The target is a bacterial acetyltransferase of the GNAT family.

Target sequence: MTPILTISQASCDEDVVAAADLIDSRDDNHHPLDRAALAKARLLLLARLDGRLVGCGAIKAGDGEVAELGYLVVASQYRRLGIGARLTQARIDWARAQGIKLLWATVRAENQASRENLLKAGWQFYGDYLSIRGTGNTIGWYVLPLQQGLDIQALMAGPIGSRTPVSQGRGAHG

Starting minibinder sequence: PEYENNPFYQEVSAEIEKVYEEYKDQGYTDEELIDIIRSEVKVKLGIPDEDSDELLELVKEFVAKQ

The two are predicted to dock like this:
């Protein structure tokens, strides 16, 4: 029998705990996940292969017409099977169905592989911004318009807030 | 420090104080307050995962001074 991959929405506290444990299991996770913030996600998807949790992805907490993707994790032994792409497409499909106009995501600026994957998937570089104290790594912001004709700069004004840009400016306006 | 002039740092600091004032008299421990504040501020200001460690440190520092 071919293994069956399912992607479904978290439906109970146990699902949220399982996703949180998967996120915290990453080798590059320095501090524990903010589990309360995860629990407030607009959408939390779980990928299971023959019932085994192998991945997750979320649309982070908030309301309105702009939303942030986050918490995309695929267990290391199940990578390169397209699970991450499936989770991302499922989140995009859900966002369109909800009437969300624009998605955004962040990547550390030095994470070239993730940046290249977003661009290949049709995401637009929006800009590089300083961390909270300005002493950490630069954070790259990427957007995915779900409609044509959007005023991306106006929609991103809220999410960007008072953050200090470090981009050259050409990528900051979508 | 130079980051005290950073507008986003000032915005984050103000939101930490606002959430603390909302929850401080409800019987929470310091650890519970830190968790509440970090979660509320992270959601309110759209703090990305790349900034989560800095946010946690700022919240801990704030609560410790109260």
């Amino acid at each position: 029998m071919t293994p069956i991959l399912t992607i479904s929405q978290a439906s109970c506290d146990e699902d949220v705990v399982a996703a949180a444990d998967l996120i915290d299991s990453r080798d590059d996770n320095h501090h524990p996940l903010d589990r309360a913030a995860l629990a407030k996600a607009r959408l939390l998807l779980l990928a299971r292969l023959d019932g085994r949790l192998v991945g997750c992805g979320a649309i982070k907490a908030g309301d309105g017409e702009v939303a942030e993707l986050g918490y995309l994790v695929v267990a290391s032994q199940y990578r390169r099977l397209g699970i991450g792409a499936r989770l991302t497409q499922a989140r995009i499909d859900w966002a369109r169905a909800q009437g969300i106009k624009l998605l955004w995501a962040t990547v550390r600026a030095e994470n070239q592989a993730s940046r290249e994957n977003l661009l290949k998937a049709g995401w637009q570089f929006y800009g590089d911004y300083l961390s909270i104290r300005g002493t950490g790594n630069t954070i790259g912001w990427y957007v995915l318009p779900l409609q044509q004709g959007l005023d991306i700069q106006a929609l991103m004004a809220g999410p960007i807030g008072s953050r200090t840009p470090v981009s050259q400016g050409r990528g900051a306006h979508g | 420090p130079e980051y005290e002039n950073n507008p986003f740092y000032q915005e984050v600091s103000a939101e930490i104080e606002k959430v603390y004032e909302e929850y401080k008299d409800q019987g929470y421990t310091d650890e519970e307050l830190i968790d509440i504040i970090r979660s509320e501020v992270k959601v309110k200001l759209g703090i990305p995962d790349e900034d989560s460690d800095e946010l946690l440190e700022l919240v801990k520092e704030f609560v410790a001074k109260q």

All structures here are predictions, and the binding outcomes are computed from them rather than measured.

## Design 1: G46L

G46L improves predicted binding. The binder's loop residue Gly46 offers only a backbone hydrogen bond to target Arg163. Leucine keeps that bond and adds a side chain that lies against target Trp104 and Pro159, so the gain probably comes from covering this hydrophobic patch. This becomes the working design.

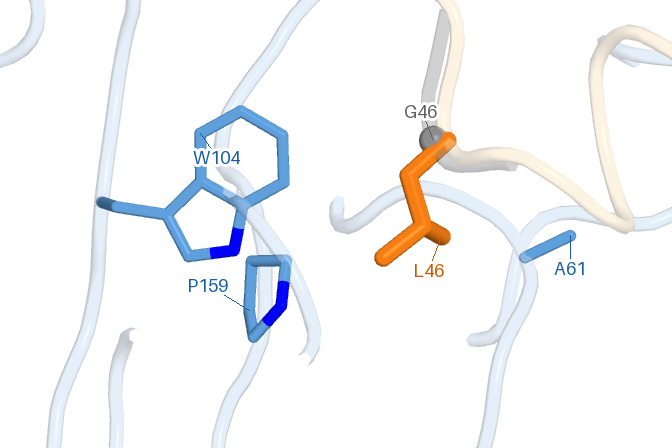
G46L beside target Ala61, Trp104 and Pro159, with the old residue in gray, the new one in orange and the target's residues in blue. Dashes in these pictures mark polar contacts in a single prediction; the text counts only contacts that most of the models share.

## Design 2: E11L/D51K

With E11L/D51K, predicted affinity is far lower, and the pair is dropped. Glu11, in the binder's first helix, hydrogen-bonds to target Ser162, while loop residue Asp51 sits against target Ser131, Ile132 and Ile139 and bonds to the Ile132 backbone. The mutant cannot be placed reliably on the target. A lost hydrogen bond or a long, positive lysine in a close-fitting spot could be responsible, but the two mutations are not separated.

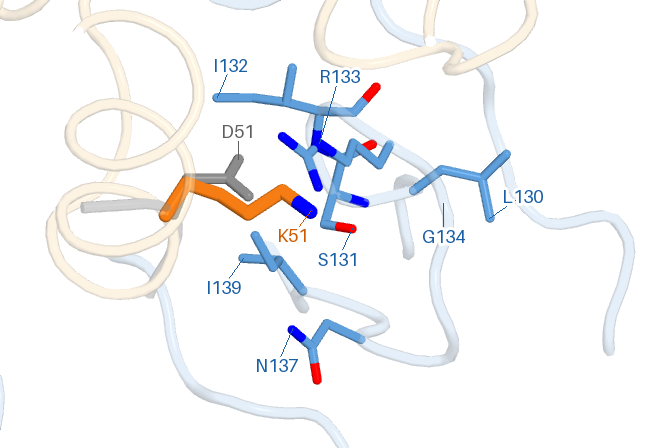
D51K, overlaid on the earlier design's pose, near target Ser131, Ile132, Asn137 and Ile139.

## Design 3: L46I/D51L

L46I/D51L leaves predicted binding about the same. In the binder's loop, Ile46 reaches target Trp104 and Pro159 as leucine does. Leu51 stays against target Ser131 and Ile139 but gives up the contact and hydrogen bond with Ile132. An acid at position 51 therefore seems dispensable, at least in this combination. Neither mutation is kept.

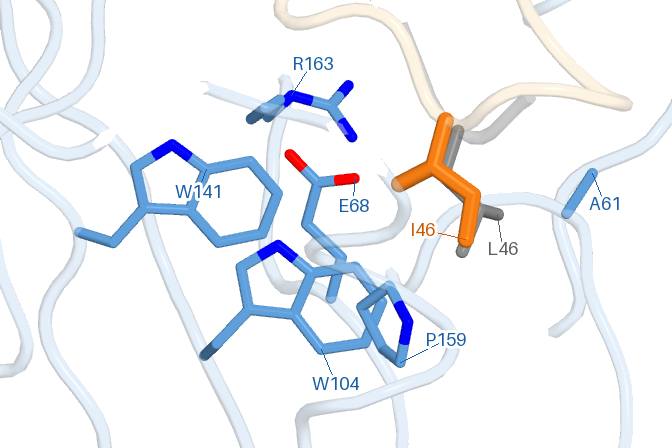
L46I among target Ala61, Trp104, Trp141, Pro159 and Arg163.

## Design 4: D51G/D53L

Predicted affinity holds steady with D51G/D53L, so the working design stands. Gly51 only grazes target Ile132 and Ile139, and Leu53, in the third helix, rests on target His31 as the aspartate does. Meanwhile binder Pro48 reaches Ile139 and binder Glu54 bonds to the Ile132 backbone, which may make up for the missing side chain at 51.

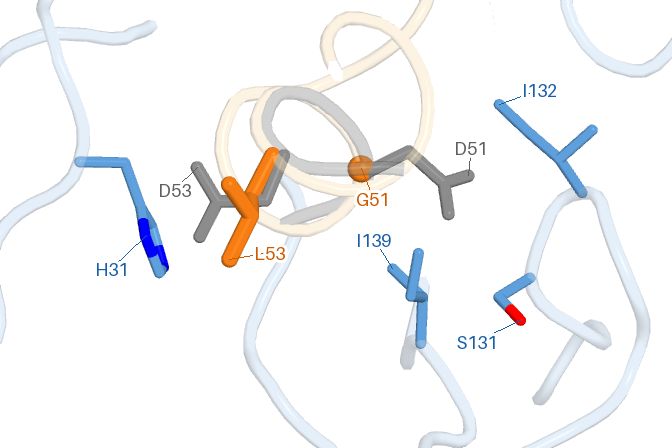
D51G/D53L with target His31, Ser131, Ile132 and Ile139.

## Design 5: V12L

V12L is level with the working design by the score and is not retained. Either side chain reaches from the first helix to target Ile132. With leucine, however, binder Phe8, Tyr9 and Ile47 lose their contacts with that isoleucine. Although new contacts appear elsewhere, the larger residue seems mostly to take its neighbours' place.

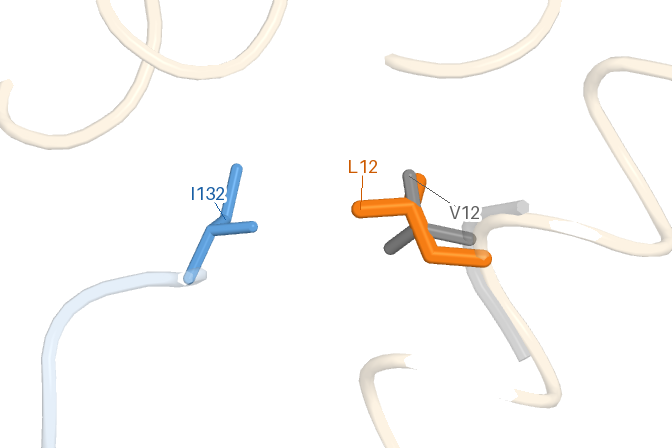
V12L next to target Ile132.

## Design 6: I47P/L55E

I47P/L55E is expected to hurt binding badly and is discarded. Binder Ile47, in the loop, leans on target Ile132, which Leu55 in the third helix just brushes. The mutant has no dependable pose. Proline could distort the loop, and glutamate could put a charge where the binder needs hydrophobic packing; either might be enough.

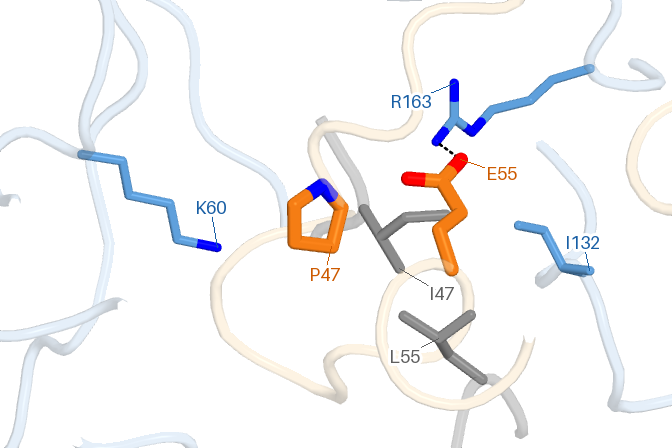
I47P/L55E with target Lys60, Ile132 and Arg163.

## Design 7: S39R/L46D

Predicted binding is reduced by S39R/L46D, and both are left out. In the second helix, Ser39 hydrogen-bonds to target Lys40 and the Ala37 backbone. Arg39 instead forms a salt bridge with target Asp34, while binder Arg38 and Lys42 stop packing there. Asp46 retains leucine's contacts but sets a charge against target Trp104 and Pro159. Both competition for Asp34 and removing water from a carboxylate are plausible costs.

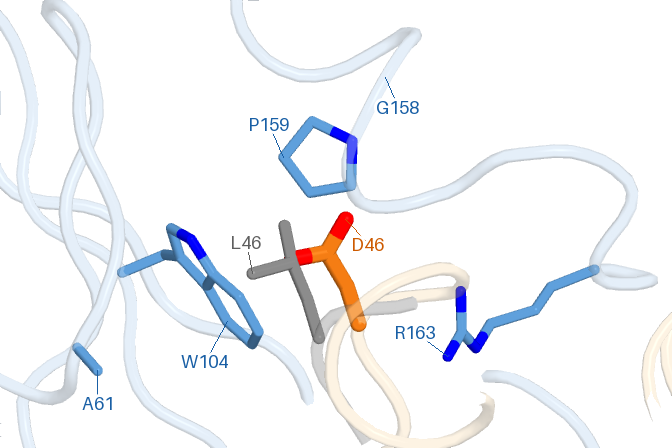
L46D near target Ala61, Trp104, Pro159 and Arg163.

## Design 8: L46I

On its own, L46I is inferior by the score, so Leu46 stays. Both isomers touch target Trp104 and Pro159 and make the backbone bond to Arg163, so the contacts do not explain the drop. Isoleucine branches closer to the backbone and may fit this loop less comfortably. Since L46I/D51L is neutral, D51L may offset the penalty in that pair.

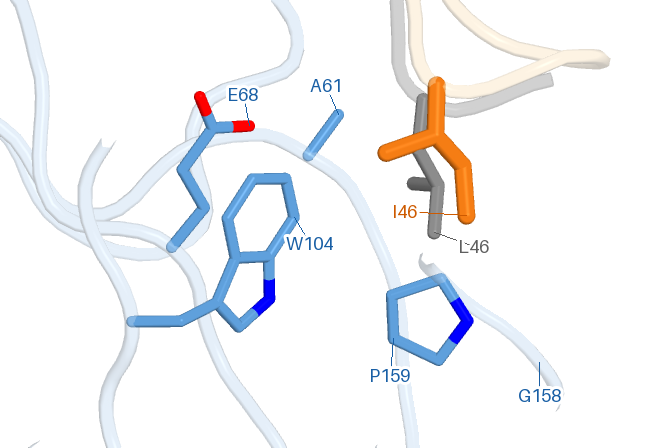
L46I with target Ala61, Glu68, Trp104, Gly158 and Pro159.

## Design 9: F8Y/L56F

F8Y/L56F makes no real difference to predicted affinity. In the first helix, Tyr8 keeps phenylalanine's contacts with target Ile132 and Arg163, reaches Ser131 and adds a hydrogen bond to Arg163. In the third, Phe56 gains a contact with target His31. Binder Ile47 and Glu54 stop packing against Ile132, though, perhaps cancelling the gains. The pair is set aside.

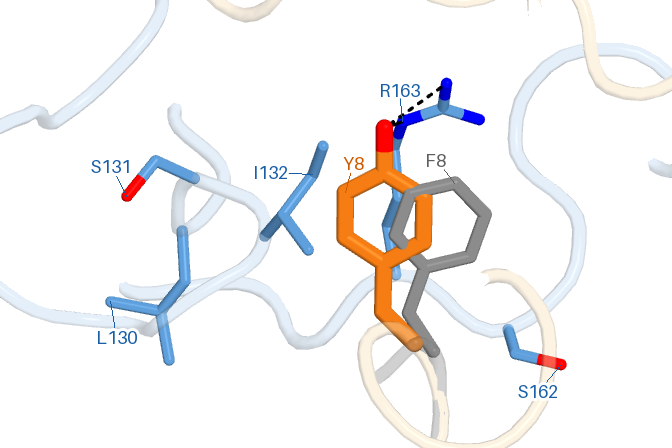
F8Y beside target Ser131, Ile132, Ser162 and Arg163.

## Design 10: E57Q/E61D

Predicted binding is essentially unchanged by E57Q/E61D, which is not adopted. Both positions lie in the third helix near target Arg133. Gln57 loses a faint contact, and the shorter Asp61 loses glutamate's salt bridge. Binder Glu54 pairs with Arg133 instead, suggesting that the acids along this helix can cover for one another.

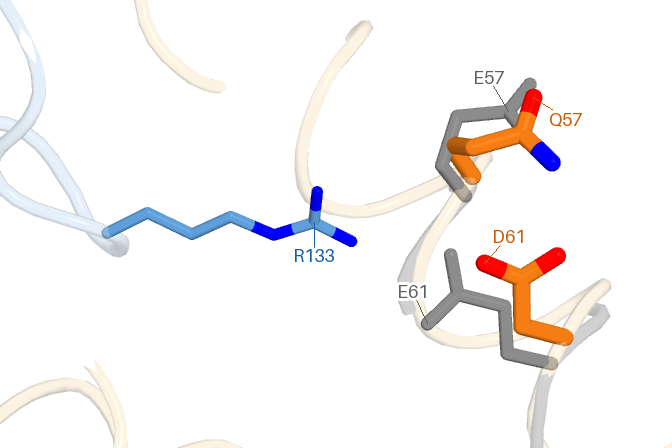
E57Q/E61D and target Arg133.

## Design 11: E54D

E54D is expected neither to help nor to hurt. From the third helix, Glu54 touches target Ile132 and Arg133 and hydrogen-bonds to Ser131 and the Arg133 backbone. Aspartate retains only the packing against Arg133. Those hydrogen bonds apparently bring little net benefit, perhaps because water can replace them. The working design keeps Glu54.

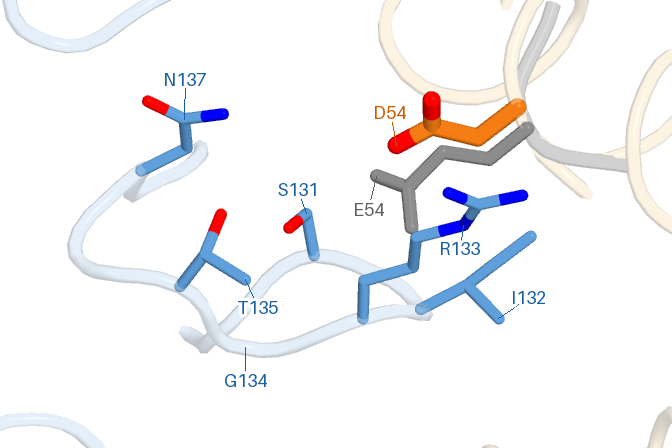
E54D alongside target Ser131, Ile132, Arg133 and Gly134.

## Design 12: R38H

R38H lowers predicted affinity and is rejected. Arg38 extends from the second helix to lie along target Asp34 and hydrogen-bond to the Pro32 backbone. Histidine hardly reaches Asp34, and binder Lys42 also loses its packing with target Asp34 and Ala37. Arginine's length and positive charge probably suit a site made of a backbone carbonyl and an acid.

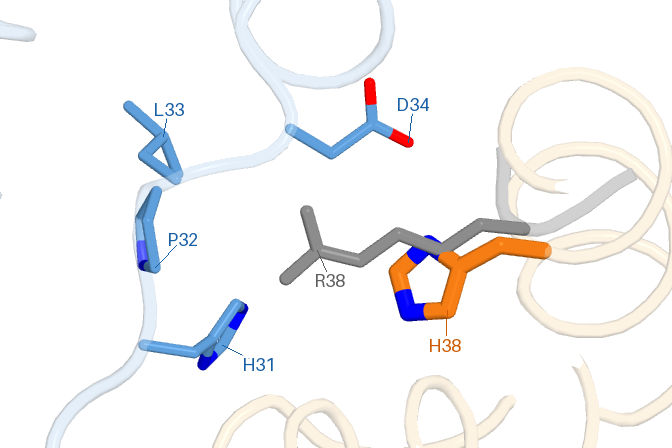
R38H with target His31, Pro32, Leu33 and Asp34.

## Design 13: P48H

By the score, P48H is far inferior, and proline stays. Pro48 sits in the binder's loop against target Thr106. Histidine keeps that contact and adds target Trp141, but binder Glu50 loses its hold on target Thr106 and Val107 and forms a salt bridge with Arg108. The likely problem is that a bulkier residue without proline's backbone constraint reshapes the loop.

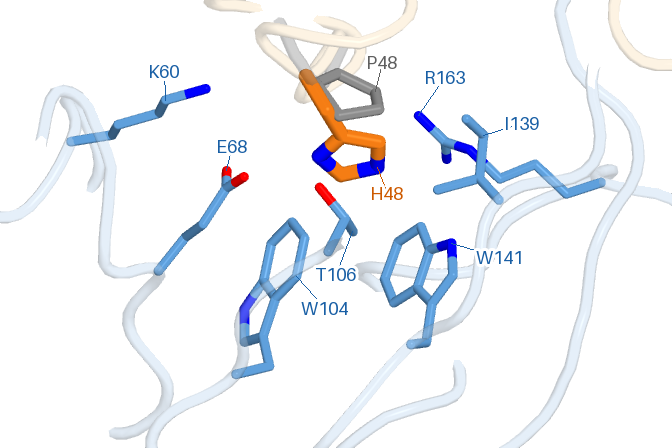
P48H surrounded by target Trp104, Thr106, Ile139 and Trp141.

## Design 14: V43I/D51N

Predicted affinity is higher with V43I/D51N, and both join the working design. In the second helix, Val43 touches target Ala37 and Ala61, whereas Ile43 touches Ala37 and Lys40. Asn51 remains against target Ser131 and Ile139 but hydrogen-bonds to the backbone of Asn137 instead of Ile132, and binder Glu50 gains a backbone bond to Asn137. Extra hydrophobic bulk and a neutral amide able to donate hydrogen bonds could each contribute, but neither is tested alone.

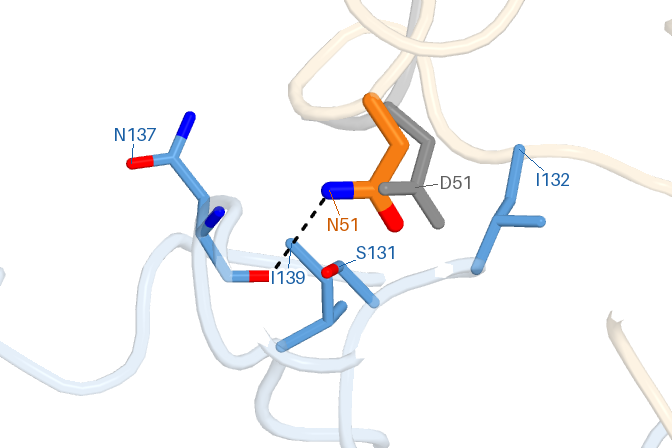
D51N with target Ser131, Ile132, Asn137 and Ile139.

## Design 15: E50D/E61D

E50D/E61D roughly ties with the new working design by the score and goes no further. In the loop, Asp50 gives up glutamate's packing with target Val107 and Ile139 but forms a salt bridge with Arg108. Asp61 loses target Arg133, and binder Glu54 again takes over that salt bridge. These exchanges appear to balance.

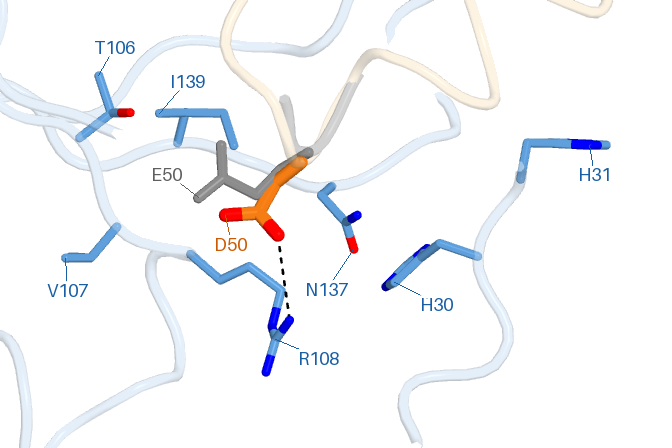
E50D near target Thr106, Val107, Arg108, Asn137 and Ile139.

## Design 16: N6L/K42N

N6L/K42N is expected to help, and both are carried forward. Asn6, in the loop before the first helix, only skims target Ile132 and Thr164, whereas Leu6 settles against Leu130 and Arg133. In the second helix, Lys42 now has only glancing contacts, and Asn42 replaces them with a hydrogen bond to target Asp34. Binder Ile47 also gains a backbone bond to target Lys60. Each mutation turns a marginal contact into a definite one, so either or both could explain the gain.

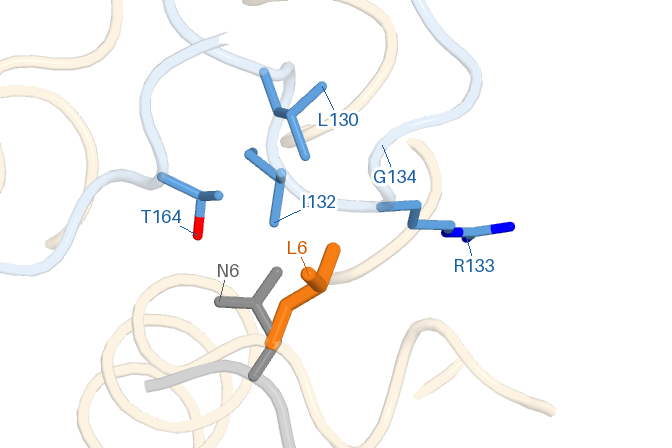
N6L beside target Leu130, Ile132, Arg133 and Thr164.

## Design 17: L55R

L55R sharply reduces predicted binding and is dropped. Leu55 has little contact with the target, just a brush with Ile132, yet the arginine variant yields no trustworthy pose. Leucine may therefore support the binder's own fold, where a charge would be disruptive. That reading also fits I47P/L55E, which puts the opposite charge here.

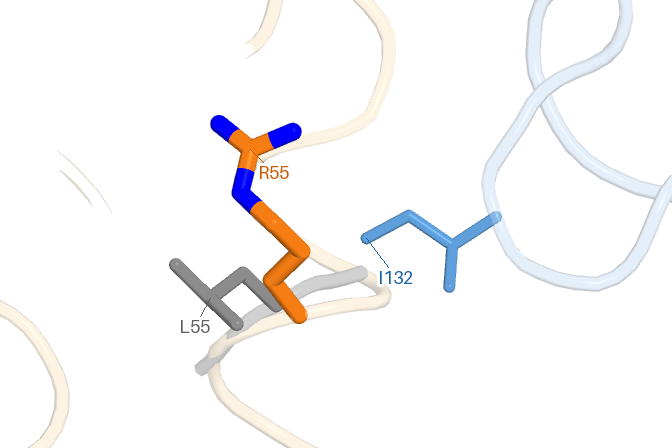
L55R, superimposed on the earlier design's pose, with target Ile132.

## Design 18: S39T/L58Y

With S39T/L58Y, predicted binding stays much as it is. Thr39 preserves serine's hydrogen bond to target Asp34 and trades the one to the Ala37 backbone for packing against Ala36 and Ala37. In the third helix, Tyr58 keeps leucine's contact with target Arg133 but loses Ile132. Gains and losses seem comparable, and neither mutation is taken up.

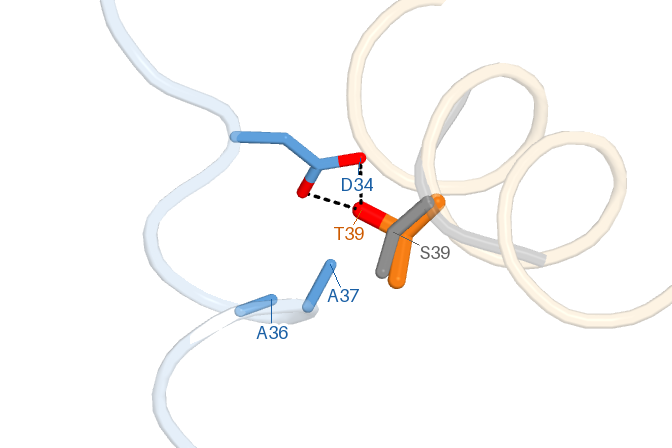
S39T next to target Asp34, Ala36 and Ala37.

## Design 19: E15S

E15S has no appreciable effect on predicted affinity and is not kept. Neither glutamate nor serine makes a consistent target contact from this position in the first helix, which probably explains the indifference.

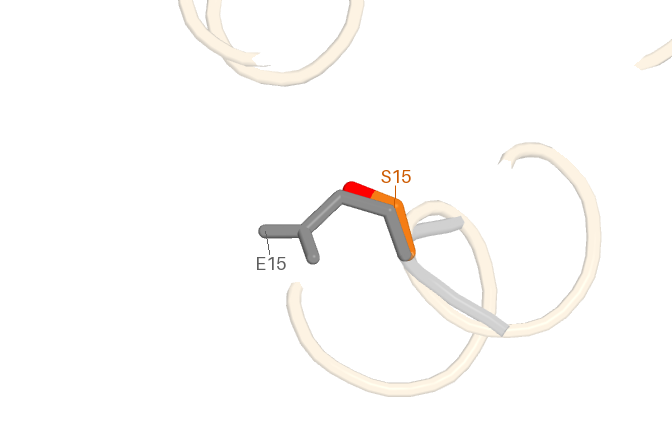
E15S, with no target residue close enough to be drawn.

## The final design

The best design carries N6L/K42N/V43I/G46L/D51N. It is far superior to the starting sequence by the score, and its interface is predicted with confidence.

Final sequence: PEYENLPFYQEVSAEIEKVYEEYKDQGYTDEELIDIIRSEVNIKLLIPDENSDELLELVKEFVAKQ

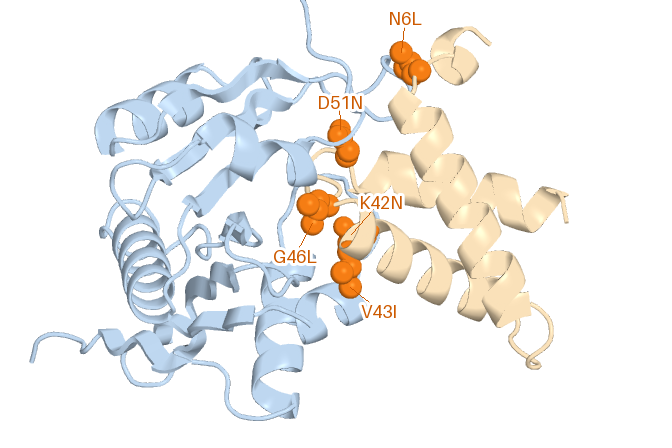
The final complex, with the target in pale blue, the binder in pale orange and the side chains of N6L/K42N/V43I/G46L/D51N as orange spheres.

## What this target wants from a binder

In the binder's central loop, the predictions favor leucine at 46 over target Trp104 and Pro159, the only gain traced to a single mutation. They also favor keeping proline at 48 against target Thr106. Position 51 is more permissive, with asparagine favored in combination with isoleucine at 43.

Around target Pro32 and Asp34, the modelled preference is for a long, positive arginine at binder position 38, accompanied by small hydrogen-bonding residues at 39 and 42. The target stretch from Leu130 to Arg133 is covered by hydrophobic and aromatic binder residues at 6, 8, 9, 12 and 58, although Leu6 and Asn42 are favored only as a tested pair. Target Arg133 takes an acidic partner from the third helix, and either 54 or 61 can supply it.

The predictions argue against histidine at binder position 38 or 48, isoleucine alone at 46, and a charge in place of Leu55. They also disfavor E11L/D51K, I47P/L55E and S39R/L46D as pairs. Extra bulk where contact already exists, as at 8, 12 and 58, brings no predicted gain in these designs; the better prospect is a side chain that reaches uncovered hydrophobic surface without displacing its neighbours.